# Fitting a minibinder to a SleB domain protein

How do you cover a greasy patch on a protein when charged side chains and exposed backbone lie right beside it? That was the problem posed by this site on a cell wall hydrolase SleB domain-containing protein.

The target sequence: MAPELAFTLGMLMANVPSLADNPQVTCLTENIYYEARAEPLRGLFAVAEVTNNRVDSKVFKPTTHCGVIYQKYQFSWTAHKYPIREPKMWIRSKAVAMVSYHFGNITETVPDALFFHSGKPLAYHSRLDFIEKIGGHRFYSLKGK

The starting binder, 63 residues long: MASPRFQGLIEAYRERAAREGVDPEHAARIADKLSAVSGFLRAVGFSNESFEELIELLEMRPR

Folding the sequences together gives this model.
């Protein structure tokens, strides 16, 4: 990251009164927490990257992080949010969300990934290109990526 | 808020990268990314252990 960008973001942090209250970061934090809180750090960045990639890809209708996360049928936790019982995992999820939202996919863990799942794959996963298994998740891109 | 923890970890990375013969431009890019995100990570309470994991992840990524 160029020094000018780091300086600019540092000035933004100093001048934004509710940095931690950005709704898009909150949605991303929730998704990482509920989908990946017990995963290795690499897995948390991978889940965040899928969300970033969905926002950027134009494959999905919504254009915001909250939009792609709360899109019907995408993530079952959105229908019933369990209490946050692991504050250390919440902090870790928030840190990954803040980095991924403000700085993009800095780890480039799962390039072009648009889908992931745990457990048994759904039928449509056989039509995707598998990228990698990280922890309990398998990540996929569209065919021909 | 002047925590030297993350700065110390970034400096340790620079020293290790130099010792191991990592391309200086590549090591500088990684150190710059770490410096840029360090304030965010301190503000939200990122642990030293998690920051060390992030350094390892950045070393793993292809250019």
């Amino acid at each position: 990251m160029a020094p000018e960008l780091a300086f600019t973001l540092g000035m933004l942090m100093a001048n934004v009164p509710s940095l931690a209250d950005n709704p898009q970061v909150t949605c991303l934090t929730e998704n990482i927490y509920y989908e990946a809180r017990a995963e290795p750090l690499r897995g948390l960045f991978a889940v965040a990257e899928v969300t970033n990639n969905r926002v950027d890809s134009k494959v999905f209708k919504p254009t915001t992080h909250c939009g792609v996360i709360y899109q019907k049928y995408q993530f079952s936790w959105t229908a019933h949010k369990y209490p946050i019982r692991e504050p250390k995992m919440w902090i870790r999820s928030k840190a990954v969300a803040m980095v991924s939202y403000h700085f993009g996919n800095i780890t480039e863990t799962v390039p072009d990934a648009l889908f992931f799942h745990s457990g048994k794959p759904l039928a449509y996963h056989s039509r995707l290109d598998f990228i990698e298994k990280i922890g309990g998740h398998r990540f996929y891109s569209l065919k021909g990526k | 808020m002047a925590s030297p923890r993350f700065q110390g970890l970034i400096e340790a990375y620079r020293e290790r990268a130099a010792r191991e013969g990592v391309d200086p431009e590549h090591a500088a890019r990684i150190a710059d990314k770490l410096s840029a995100v360090s304030g965010f990570l301190r503000a939200v309470g990122f642990s030293n252990e998690s920051f060390e994991e992030l350094i390892e992840l950045l070393e793993m990524r292809p250019r």

Every structure and outcome here reflects how a predictive model saw the interface, and none was measured at the bench.

At the start, the binder's second helix lay against target A95, M98, V99 and F103, while its third met target L41, R42, F45, R92 and T107. Each candidate was compared with the parent sequence, meaning the best design up to that point.

## 1. L54A and L57V

The first candidate shortened two leucines in helix 3. Both had touched target F45, and L57 also reached target L41, R42 and T107. Predicted affinity fell sharply, and the binder could not be placed reliably. Lost nonpolar surface was a plausible cause, though neither swap was tested alone.

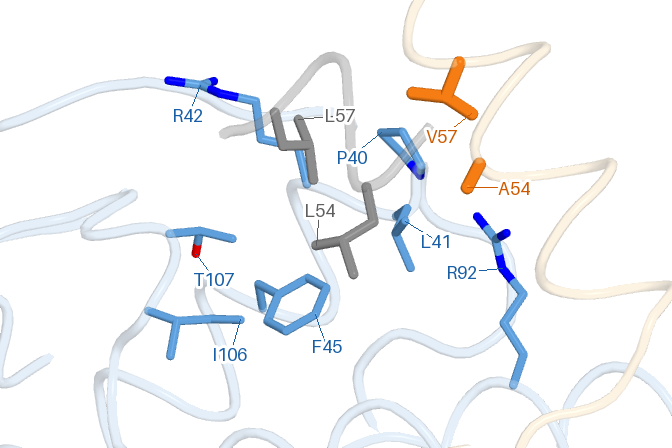
L54A and L57V overlaid on the parent pose near target L41, R42, F45 and T107, with old side chains gray, new ones orange and target residues blue. Only one of the repeated predictions is pictured each time, with dashes for its possible hydrogen bonds; the text follows the consensus of the predictions, so the two can differ.

## 2. F40I

In helix 2, F40 rested against target M13, L19, M98, H102 and F103. Swapping it for isoleucine was computed to be highly favorable. I40 kept only target L19, M98 and F103, but new hydrogen bonds linked binder E53 to the backbone of target L41, and binder R61 to that of target T107 and E108. Perhaps the smaller side chain let the whole binder settle better. This became the parent sequence.

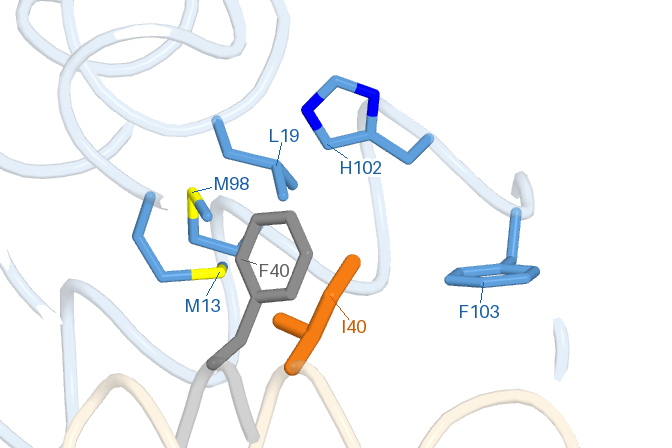
F40I beside target M13, L19, M98, H102 and F103.

## 3. S50P

Binder S50, in helix 3, formed a hydrogen bond with target R92. With proline there, the candidate was predicted to bind far more weakly, and no dependable arrangement emerged. Proline lacks both a hydroxyl and a backbone NH, so it may have removed the bond and disturbed the helix too.

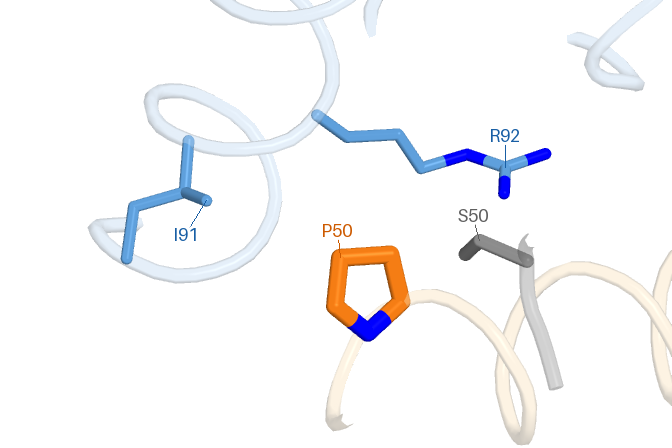
S50P superimposed on the parent pose, near target I91 and R92.

## 4. L57E

This swap put a negative charge where L57 had leaned on target R42, F45 and T107. Predicted affinity fell. E57 made a salt bridge with target R42 but let go of the other two, suggesting that the ion pair did not repay the lost packing.

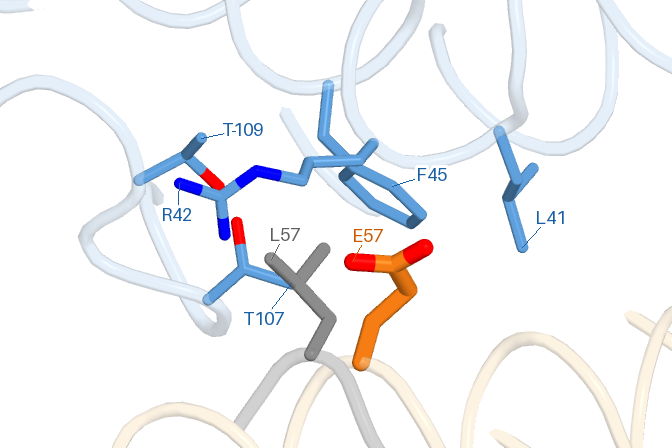
L57E with target R42, F45 and T107.

## 5. G45Y

G45, in the loop after helix 2, only grazed target I91. Tyrosine here was expected to hurt badly. The ring found no lasting partner and the binder shifted, separating its L41 from target A95, V44 from target K94, and R61 from the backbone of target T107. The turn probably depended on backbone angles that glycine adopts easily.

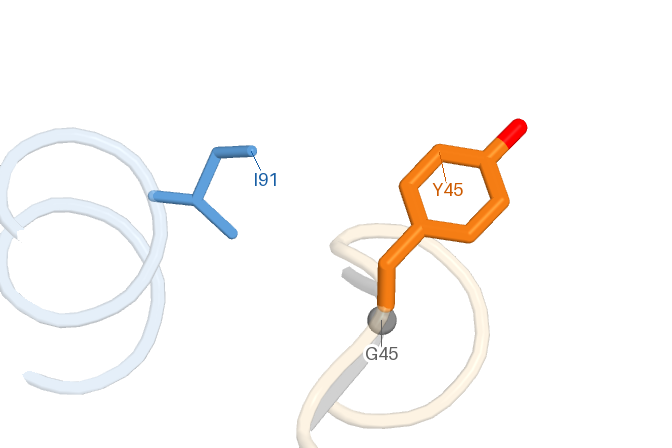
G45Y next to target I91.

## 6. V44N

Late in helix 2, V44 sat among target I91, K94, A95 and M98. The swap to asparagine was computed to be unfavorable. Only the A95 contact survived, and binder R61 lost its hydrogen bond to target T107. A polar amide seemed poorly suited to this largely nonpolar surface.

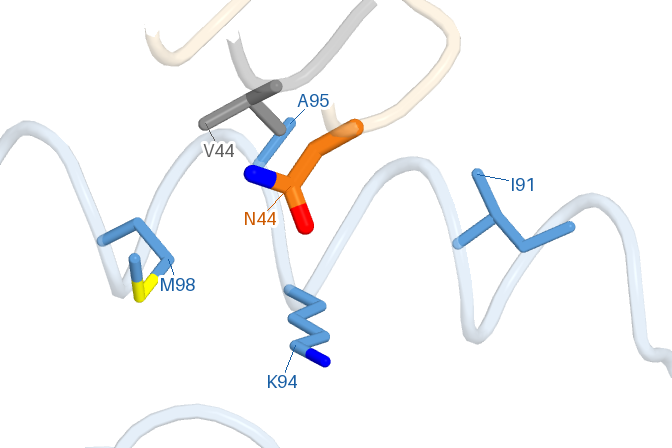
V44N among target I91, K94, A95 and M98.

## 7. V44M

What about methionine, facing the same four residues? This candidate was predicted to bind more weakly. M44 retained target K94 and A95, but the binder moved. Its A36 gained target F103, while S50 and E53 lost their polar links to the target. Greasiness apparently was not enough without valine's compact shape.

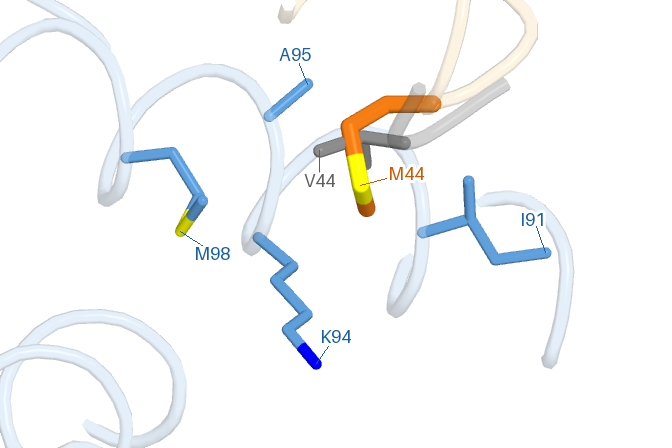
V44M among target I91, K94, A95 and M98.

## 8. F46V and L57D

Loop residue F46 covered target L41 and A95, and L57 met target R42, F45 and T107. With valine and aspartate in their places, predicted affinity fell. V46 hardly reached its neighbors, and D57 kept only target R42. The binder slid, gaining a salt bridge from its R29 to target E108 but loosening its hold on target M98 and K94. Reduced packing at either position could have been responsible.

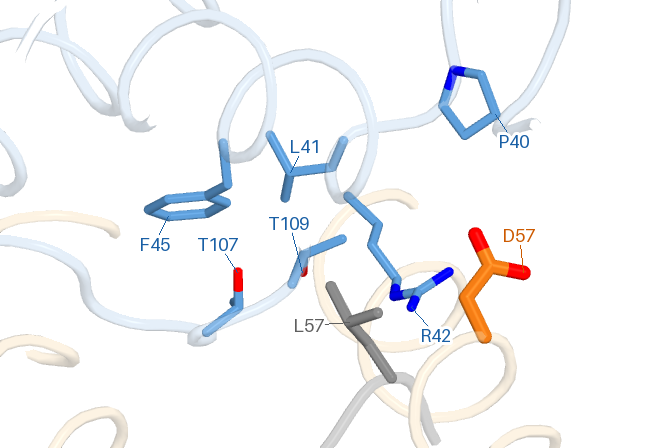
L57D near target L41, R42, F45 and T107.

## 9. R42Y

The binder's own R42, in helix 2, had no consistent partner on the target. Tyrosine left predicted affinity essentially unchanged. Although binder I40 picked up target P17, Y42 stayed unengaged, presumably lying outside the interface. The swap was not kept.

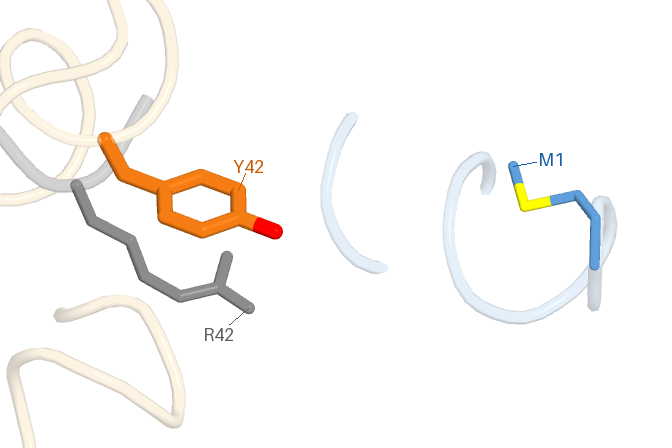
Binder swap R42Y with target M1.

## 10. A36L and L57F

Here two side chains grew: A36 in helix 2, which brushed target F103, and L57, which contacted target R42, F45 and T107. The pair was computed to be unfavorable. Yet L36 now pressed against F103, and F57 added target L41, while binder M60 lost target R42. These contacts did not readily explain the result.

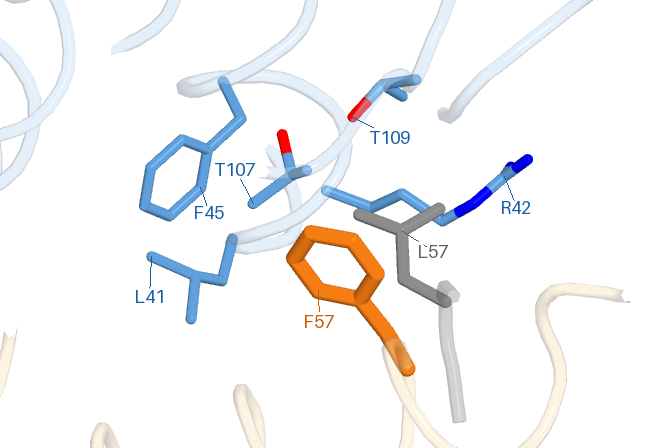
L57F against target L41, R42, F45 and T107.

## 11. L57V and R61S

This candidate trimmed L57, still against target R42, F45 and T107, along with R61, the tail residue bonded to the backbone of target T107 and E108. Predicted affinity rose. V57 traded target F45 for L41, and S61 kept the T107 bond. Binder I40, A43 and L58 gained target P17, L19 and I106, respectively. Smaller side chains may have allowed a closer fit, but the credit belonged to the pair. Both swaps entered the parent sequence.

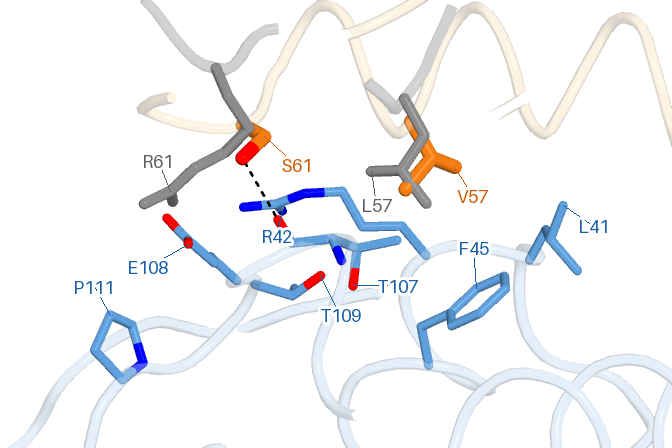
L57V and R61S with target L41, R42, T107 and E108.

## 12. I40Y and S61D

I40 now touched target P17, M98, H102 and F103, while S61 held the backbone of target T107. With tyrosine and aspartate, the candidate was predicted to bind much more weakly. Y40 lost P17, D61 switched to the backbone of target E108, and binder V57 and L58 both left T107. A bulky ring, a redirected tail, or both might have unseated helix 3.

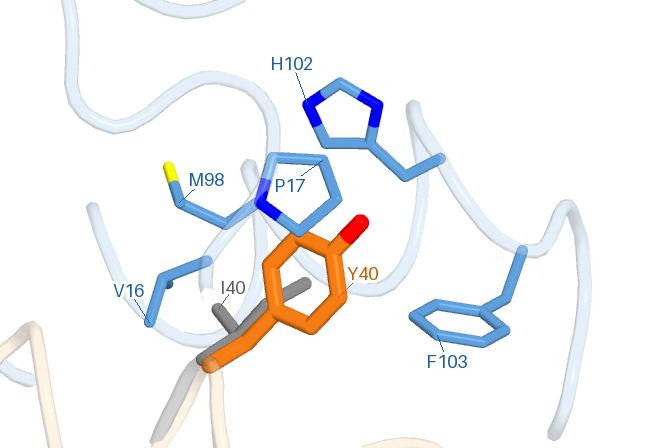
I40Y beside target P17, M98, H102 and F103.

## 13. R42A

Binder R42, still without a stable target contact, was cut back to alanine. The swap was computed to be neutral and was not carried forward. A42 found no partner either, consistent with a position that contributed little.

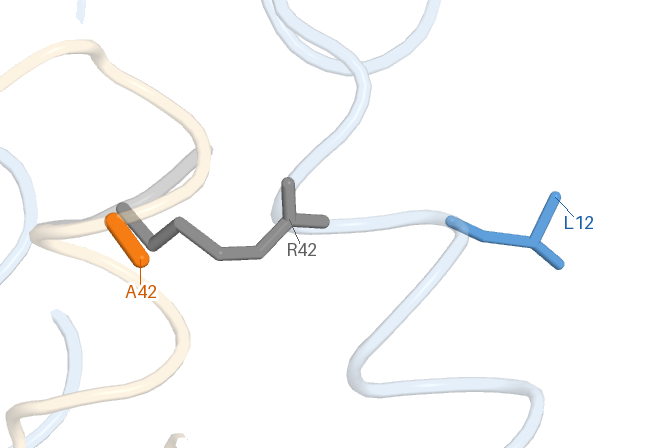
Binder swap R42A with target L12.

## 14. L58N

In helix 3, L58 nestled against target loop residues I106 and T107. With asparagine, predicted affinity fell steeply, and the binder's placement became uncertain. The leucine had probably supplied a nonpolar anchor or supported the binder's own fold.

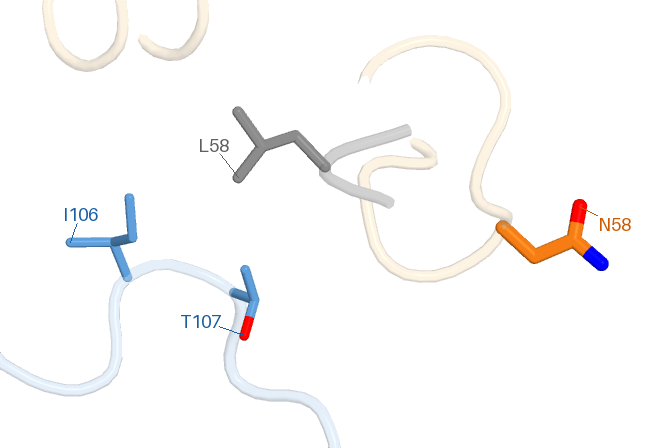
L58N overlaid on the parent pose, beside target I106 and T107.

## 15. S50D

Aspartate replaced the serine that hydrogen-bonded to target R92. Predicted affinity held about level. D50 formed a salt bridge with that arginine, while binder A43 lost target L19. The cost of stripping water from the charges may have offset their attraction. The parent sequence kept serine.

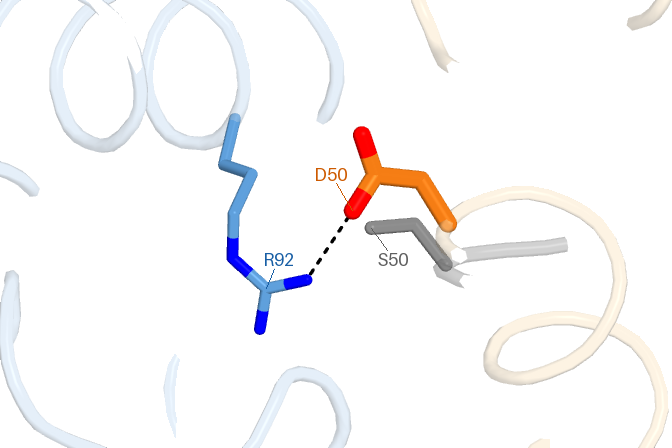
S50D facing target R92.

## 16. M60A

M60, at the end of helix 3, lay against target R42. Alanine was expected neither to help nor to hurt. The contact disappeared, which suggested it had been worth little, and the parent sequence stayed as it was.

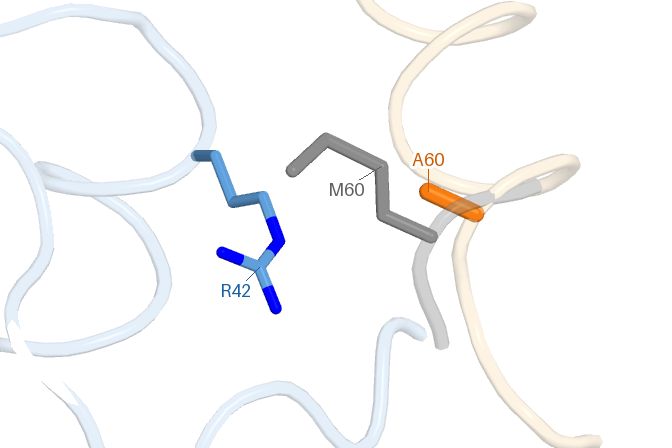
M60A near target R42.

## What this target wanted

The best design was candidate 11, carrying F40I, L57V and R61S. It had a confidently modelled interface and was predicted to bind far more tightly than the start.

Its sequence: MASPRFQGLIEAYRERAAREGVDPEHAARIADKLSAVSGILRAVGFSNESFEELIEVLEMSPR

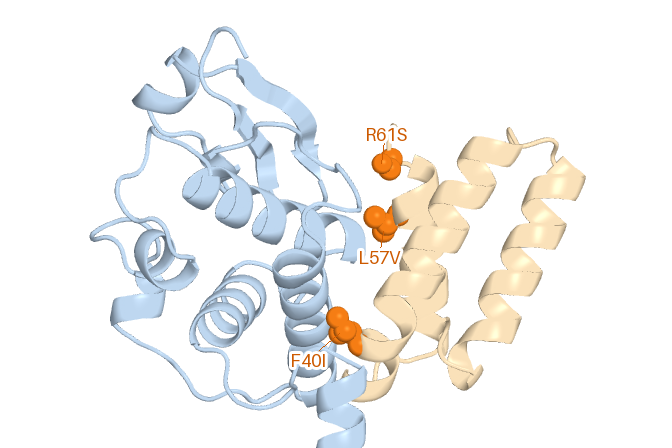
The final complex, with the target pale blue, the binder pale orange and the side chains changed by F40I, L57V and R61S as orange spheres.

Along helix 2, the predictions favored compact nonpolar side chains: isoleucine at 40 against target M98 and F103, and valine at 44 against target K94 and A95. Binder V37, L41 and F46 completed that surface, with glycine at 45 in the turn.

Along helix 3, they favored nonpolar packing from L54, V57 and L58 across target L41, F45, I106 and T107, with V57 supported only in combination with S61. Polar contacts framed this patch: serine or aspartate at 50, together with E53, met target R92, while binder K33 and S61 bonded to the target loop's backbone. Binder positions 42 and 60 tolerated the swaps tried.

The predictions argued against aromatic bulk at 40 or 45, a polar or longer residue at 44, proline at 50, negative charge at 57 and asparagine at 58. A new salt bridge or an extra contact was no guarantee of higher predicted affinity.